# Reading an antibody interface on a chemotaxis protein

The target is a chemotaxis protein from Caulobacteraceae, or possibly one domain of it. Its binding site lies on helices and mixes charged, polar and hydrophobic side chains.

Target sequence: MLSRSRTLLTAVSDELAEIRAQVDELSGLTSELMGYCPPEKLSGVMARIQDFDLLIQRLDGLSGLSAALGAGVPMDTALQVLTLTDQSNRLSPGATQASADKASGDLMLFD

The binder is an antibody Fv with a heavy chain (HC) and a light chain (LC).

Starting design: VH: QVQLVQSGAEVKKPGASVKVSCKAFGYTFTVYNIHWVRQAPGQGLEWVGWINPKSGETNYAQKFQGRVTMTRDTSISTAYMELSRLRSDDTAVYYCAKGLSLFNKFDIWGQGTMVTVSS VL: DIQMTQSPSSVSASVGDRVTIACRASESVMYGLNWYQQRPGKAPQLLIFAASLLGSGVPSRFSGSGSGTDFTLTINSLQPEDFATYYCQQSGSYPFTFGGGTKLEIK

Computed backbone of the complex, before any changes:
């Protein structure tokens, strides 16, 4: 991967980390307010809290992947930082190849 | 993979200071607080405080205020906890942990650093 | 400081058993209660956050319940790897405090 592309990937990782920090801060507010939740609404509120946790994990995965690629880690190894199965499936080369063979061999990355 | 790796065991005399390091791997160090938690031999867990690696802001349990200093070096993704004026009841394993604002859960822990204070 | 009291301090059980561990806070922490497992010689690992939500990769045989001051961790169909010490942690107010631990031993 070109040095300029690696610099961009490092910058993307930093931007994702900032977004993740903002999401985490907002999620902390839900922790504070949850004590006012009526019991009949609790399961729905817990589902929303789980959504925050999953969103944080998704942003961690993207930031970590982008950081690894920016550091020159080979793509197959870098993809292993992803802990969420759905995210890993969406980001694997197979996801882009499902639409046809149009991408075969055209890219420097050999997706 | 996400992990926290701590410095090795320390043996100190009463009155001395100790500085434990905690190096982060596999995530952007600046976006989560690093918490320090200790465990005396055969005892439970005790929260010492946290540091925000981006800002350097700290929050210490009152019990340790005046004796603990938490710092970090963002260029090497490393947090530090220094405890001064050691006494025998400071003998413990000291853990660092990655903390989320979401219910202040500690989802990744270092392996621990044994600090022994003996005369 | 919010005092966290765990009971029992230890329990002996067999593989396949259902085990229940209690945690009581001296004042309300609402849902700010997390549970950790610590195997001998190892660091703690997150099991439950927000009283009842499973941590990443935690088996469904673990469950948590409660709010306010009274909380319960339940382990259904105990497995050999579950013999460890369990800690609750309140996150409702500084300083964060832990229960005294419950040691789960094989019978």
């Amino acid at each position: 991967m070109l040095s300029r592309s690696r610099t961009l990937l490092t910058a993307v990782s930093d931007e994702l980390a900032e977004i993740r920090a903002q999401v985490d801060e907002l999620s902390g507010l839900t922790s504070e307010l949850m004590g006012y939740c009526p019991p009949e609404k609790l399961s729905g509120v817990m589902a929303r809290i789980q959504d925050f946790d999953l969103l944080i994990q998704r942003l961690d995965g993207l930031s970590g992947l982008s950081a690894a690629l920016g550091a020159g880690v080979p793509m197959d190894t870098a993809l292993q930082v992803l802990t969420l199965t759905d995210q890993s499936n969406r980001l694997s080369p197979g996801a882009t190849q499902a639409s046809a063979d149009k991408a075969s061999g055209d890219l420097m990355l050999f997706d | 993979q996400v992990q926290l790796v701590q410095s090795g065991a320390e043996v100190k005399k009463p009155g001395a200071s100790v500085k434990v390091s905690c190096k982060a791997f596999g995530y952007t160090f600046t976006v989560y607080n690093i918490h320090w938690v200790r465990q005396a031999p055969g005892q439970g867990l005790e929260w010492v405080g946290w540091i925000n690696p981006k800002s350097g802001e700290t929050n210490y349990a009152q019990k340790f205020q005046g004796r603990v200093t938490m710092t970090r070096d963002t260029s090497i993704s490393t947090a530090y906890m220094e405890l001064s004026r050691l006494r025998s009841d400071d003998t413990a394993v000291y853990y660092c942990a990655k903390g989320l604002s979401l219910f202040n859960k500690f989802d990744i822990w270092g392996q621990g650093t044994m600090v022994t204070v003996s005369s | 400081d919010i005092q966290m009291t765990q009971s029992p301090s230890s329990v002996s059980a067999s593989v396949g058993d259902r085990v229940t561990i209690a945690c009581r806070a001296s004042e309300s922490v609402m849902y700010g209660l997390n549970w950790y497992q610590q195997r001998p010689g190892k660091a703690p690992q997150l099991l439950i956050f927000a009283a009842s939500l499973l941590g990443s990769g935690v088996p469904s045989r673990f469950s948590g319940s409660g709010s306010g001051t009274d909380f319960t961790l339940t382990i259904n169909s105990l497995q050999p790897e579950d013999f460890a010490t369990y800690y609750c942690q309140q996150s409702g107010s500084y300083p964060f405090t832990f229960g005294g631990g419950t040691k789960l031993e094989i019978k």

All complexes here are models, and the binding outcomes are calculated from them rather than measured. Numbering is sequential along each chain. Each mutant is built on and compared with the current lead, initially the starting design.

## HC L to F at position 102

Q: HC L102, in CDR-H3, contacts target S27 and D53, and its backbone hydrogen-bonds to D24. What does phenylalanine do here?

A: Predicted binding is greatly reduced. The mutant has no reliable modeled placement, so its contacts are unknown, but the ring may be too bulky.

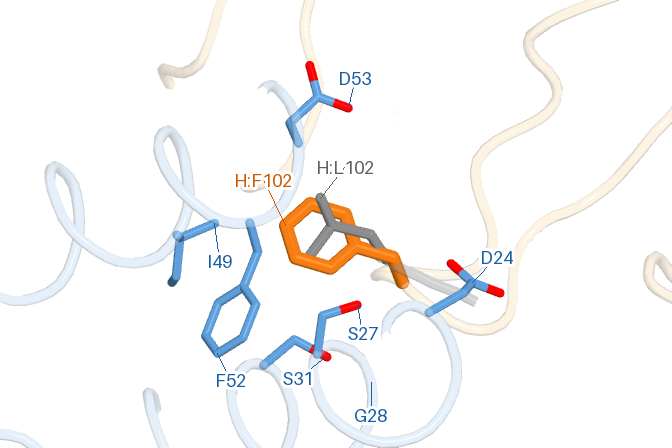
HC L to F at position 102, with the old side chain gray, the new one orange and target residues, including D24, S27 and D53, blue. In every panel, a dashed line is a polar contact in that particular model; the text follows the consensus of the predictions, so the two can differ.

## HC K to L at position 105, LC A to W at position 50

Q: HC K105 forms a salt bridge with target D53, while LC A50, in CDR-L2, grazes target M46. What if they become leucine and tryptophan?

A: The calculation strongly disfavors the pair and leaves its geometry uncertain. Lost charge pairing or added bulk could be responsible.

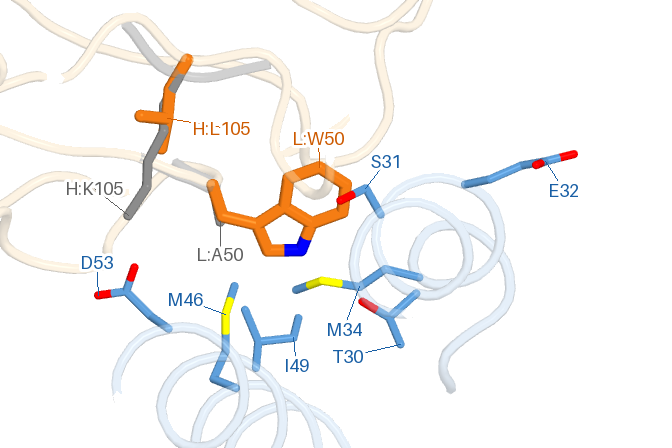
HC K to L at position 105 and LC A to W at position 50, overlaid on the lead's pose near target D53 and M46.

## HC F to Y at position 103

Q: HC F103, in CDR-H3, rests against target S31, M34 and I49, with a backbone hydrogen bond to S31. How does tyrosine compare?

A: It is predicted to impair binding severely, and no dependable complex emerges. Its hydroxyl may be costly to bury among largely nonpolar neighbors.

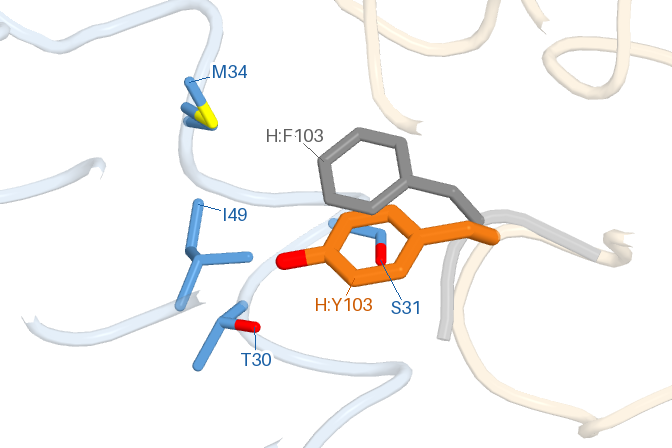
HC F to Y at position 103, overlaid on the lead's pose near target S31, M34 and I49.

## HC V to D at position 31, LC L to I at position 53

Q: HC V31, in CDR-H1, touches target A17, R20 and A21; LC L53, in CDR-L2, touches target M46 and I49. What follows from aspartate and isoleucine, respectively?

A: Together they are predicted to be highly deleterious, with contacts unresolved. Burying a charge or moving a side-chain branch might explain it.

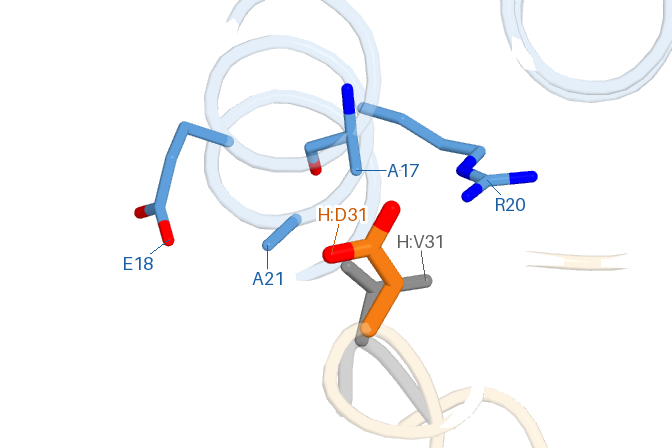
HC V to D at position 31, overlaid on the lead's pose near target A17, R20 and A21.

## HC L to K at position 102, LC M to H at position 30

Q: HC L102 lies against target S27 and D53, and LC M30, in CDR-L1, against target G35. How do lysine and histidine fare in their places?

A: Predicted binding is sharply reduced, and the binder's position becomes unclear. Lysine may fit poorly despite the nearby acids, though histidine could also contribute.

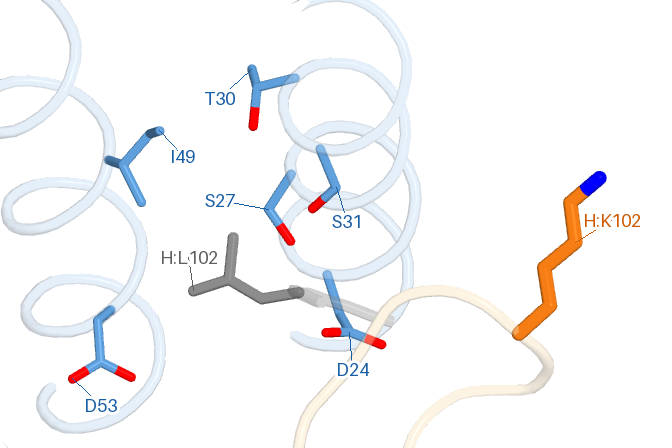
HC L to K at position 102, overlaid on the lead's pose near target D24, S27 and D53.

## HC V to T at position 31

Q: HC V31 meets target A17, R20 and A21. What happens with the similarly shaped threonine?

A: Predicted binding is improved, and this mutant becomes the current lead. HC T31 keeps the alanine contacts and hydrogen-bonds to target R20 through backbone and side chain. It probably adds polar bonding while preserving valine's fit.

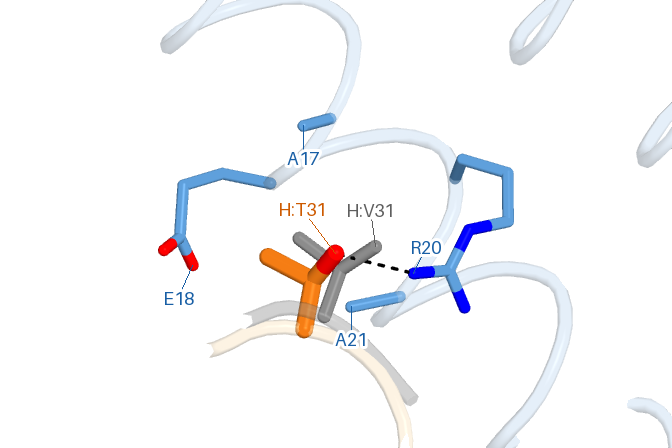
HC V to T at position 31, with target A17, R20 and A21.

## LC L to F at position 53

Q: LC L53 sits against target M46 and I49. What is the effect of phenylalanine?

A: It is heavily disfavored by the calculation. No trustworthy arrangement results, but since both residues are hydrophobic, size or shape is the likely problem.

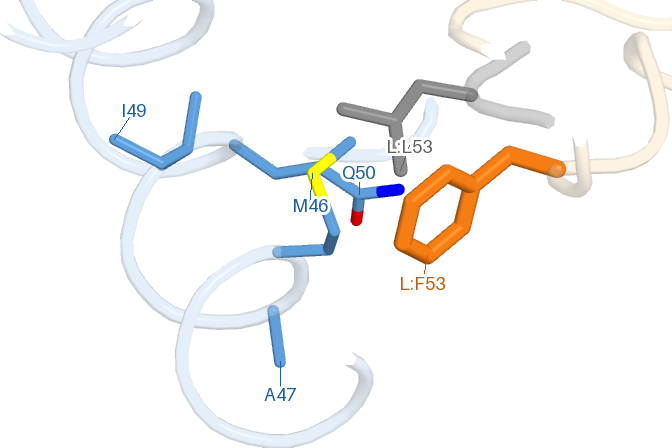
LC L to F at position 53, with target M46, I49 and Q50.

## HC F to L at position 103

Q: HC F103 faces target M34 and I49. What if leucine replaces it?

A: The edit is predicted to impair binding badly, leaving the complex poorly defined. Leucine may underfill the space the ring occupies.

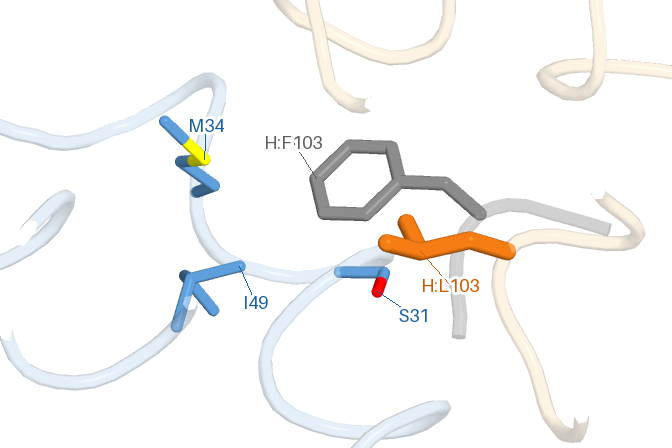
HC F to L at position 103, overlaid on the lead's pose near target S31, M34 and I49.

## HC S to Y at position 101

Q: HC S101, in CDR-H3, hydrogen-bonds to target D24 through side chain and backbone. How does tyrosine perform?

A: It is predicted to be beneficial and joins the current lead. HC Y101 loses the side-chain bond, keeps the backbone bond and lies across target D24 and E25. The broader contact plausibly outweighs the loss.

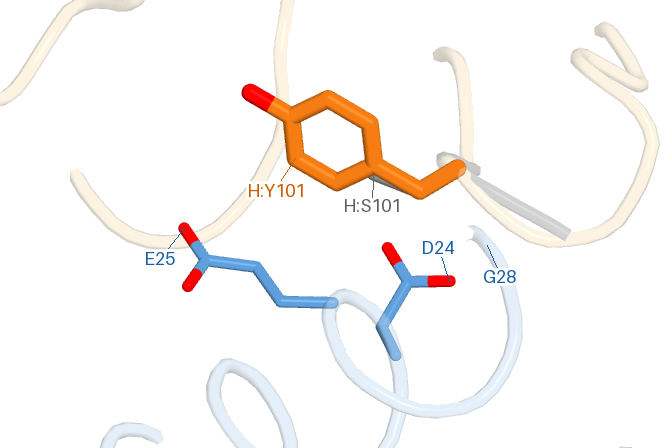
HC S to Y at position 101, with target D24, E25 and G28.

## LC S to L at position 52

Q: LC S52, in CDR-L2, only brushes target M46. What does leucine change?

A: Predicted binding is essentially unchanged, so serine stays. Leucine makes fuller contact with target M46, which apparently adds little.

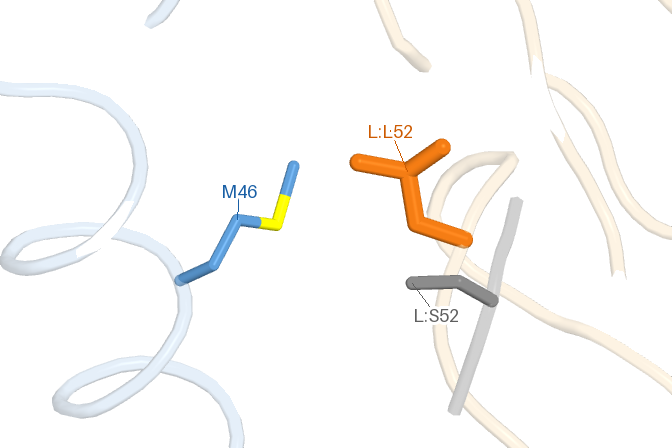
LC S to L at position 52, with target M46.

## LC L to Y at position 53

Q: In the current lead, LC L53 contacts target M46, I49 and Q50. What about tyrosine?

A: It is predicted to be strongly deleterious, and the placement is unreliable. As with phenylalanine, a ring may crowd the target helix.

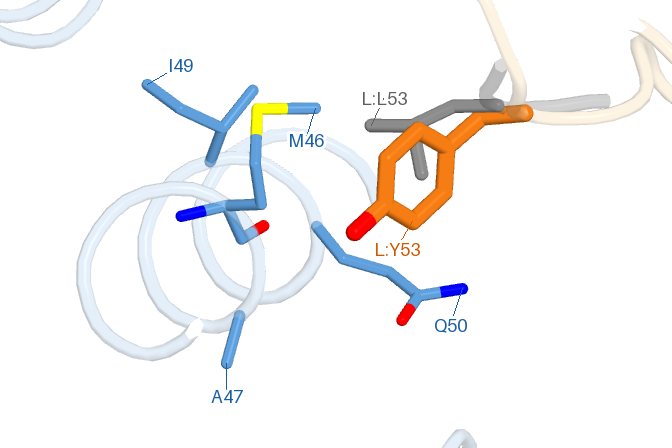
LC L to Y at position 53, overlaid on the lead's pose near target M46, I49 and Q50.

## LC M to L at position 30, LC G to S at position 32

Q: LC M30 touches target G35, while LC G32 makes no lasting target contact. What comes of leucine and serine in this loop?

A: The pair is favored by the calculation, and both edits enter the current lead. LC L30 still meets target G35, and LC S32 skims target S31. These contacts hardly explain the gain; either edit might reduce flexibility.

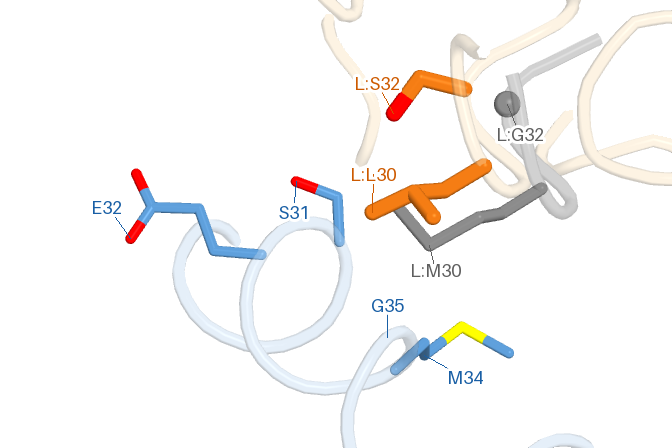
LC M to L at position 30 and G to S at position 32, with target S31 and G35.

## LC Y to D at position 31

Q: LC Y31, in CDR-L1, leans on target M34 and L42. How does aspartate compare?

A: Predicted binding is reduced by a wide margin, with no clear bound arrangement. A short, charged side chain probably cannot cover this hydrophobic patch.

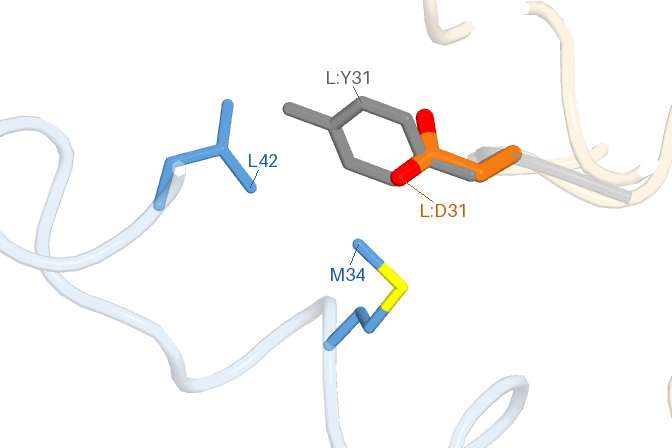
LC Y to D at position 31, overlaid on the lead's pose near target M34 and L42.

## LC S to E at position 52

Q: LC S52 makes glancing contact with target M46. What does glutamate do?

A: It is predicted to be neutral and is not kept. Like leucine, it rests against target M46, suggesting a position tolerant of quite different chemistries.

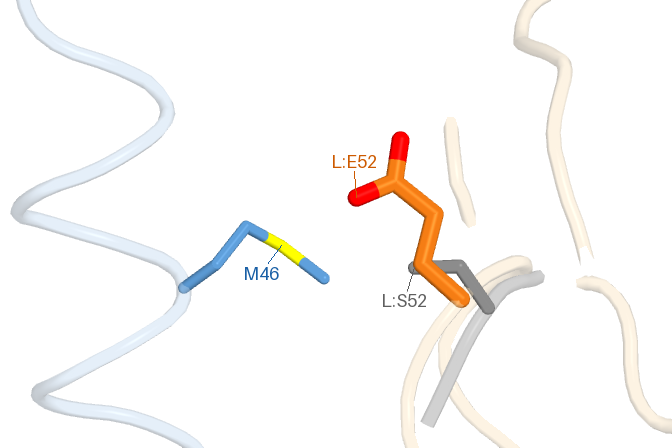
LC S to E at position 52, with target M46.

## HC Y to K at position 101, HC K to Y at position 105

Q: HC Y101 contacts target D24 and E25, and HC K105 pairs with target D53. What if the two trade identities?

A: The swap is predicted to impair binding greatly, and its contacts cannot be assigned. Losing the salt bridge is a plausible cause, but so is losing tyrosine's packing.

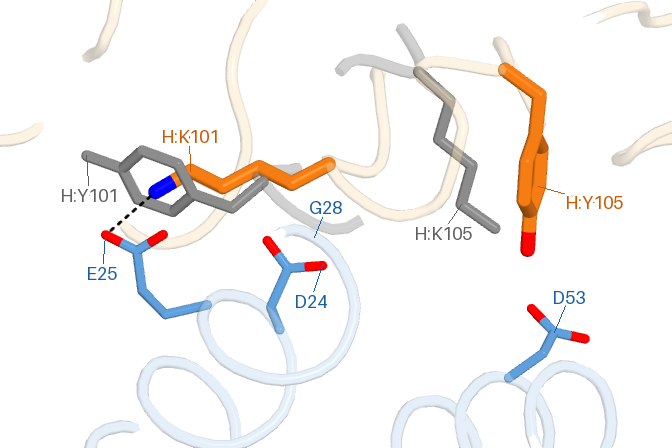
HC Y to K at position 101 and K to Y at position 105, with target D24, E25 and D53.

## HC Y to F at position 101, LC A to S at position 50

Q: HC Y101 covers target D24 and E25, and LC A50 lightly contacts target M46. What results from phenylalanine and serine, respectively?

A: This mutant is strongly disfavored by the calculation, which settles on no convincing complex. One hydroxyl is removed and another added, and their effects cannot be separated.

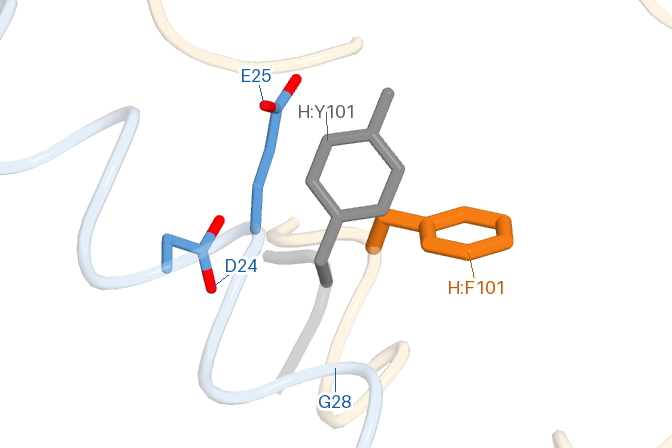
HC Y to F at position 101, overlaid on the lead's pose near target D24, E25 and G28.

## The final design and the target's preferences

The best design of the series carries HC V to T at position 31, HC S to Y at position 101, LC M to L at position 30 and LC G to S at position 32. Its predicted binding is greatly improved over the start, and its interface is modeled with confidence.

Final design: VH: QVQLVQSGAEVKKPGASVKVSCKAFGYTFTTYNIHWVRQAPGQGLEWVGWINPKSGETNYAQKFQGRVTMTRDTSISTAYMELSRLRSDDTAVYYCAKGLYLFNKFDIWGQGTMVTVSS VL: DIQMTQSPSSVSASVGDRVTIACRASESVLYSLNWYQQRPGKAPQLLIFAASLLGSGVPSRFSGSGSGTDFTLTINSLQPEDFATYYCQQSGSYPFTFGGGTKLEIK

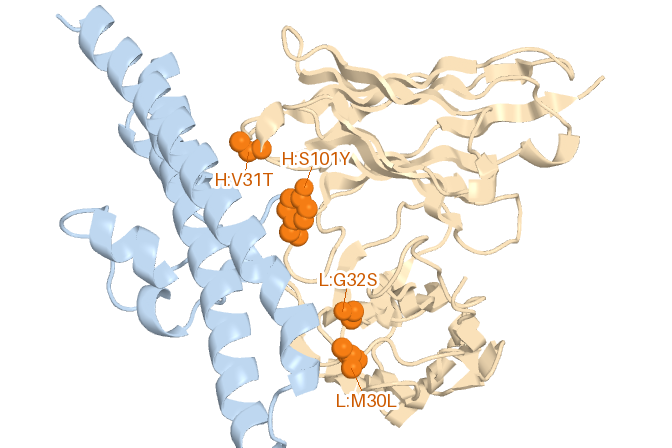
The whole final complex, with the target pale blue, the binder pale orange and side chains that differ from the start as orange spheres.

On the polar part of the site, the predictions favor a small hydrogen-bonding residue, HC T31, at target R20, a broad HC Y101 over target D24 and E25, and an aliphatic HC L102 by target S27 and D53. The final model also pairs HC K105 with target D53, HC K54 with target E18 and HC Y32 with target R20 and D60, though no mutant isolates their contributions.

On the hydrophobic part, they favor closely matched shapes: HC F103 against target M34 and I49, LC Y31 against target M34 and L42, and LC L53 against target M46 and I49. LC L30 and S32 are favored as a pair, while LC position 52 accepts serine, leucine or glutamate.

The predictions argue against phenylalanine at HC position 102, tyrosine or leucine at HC position 103, aromatic rings at LC position 53 and aspartate at LC position 31.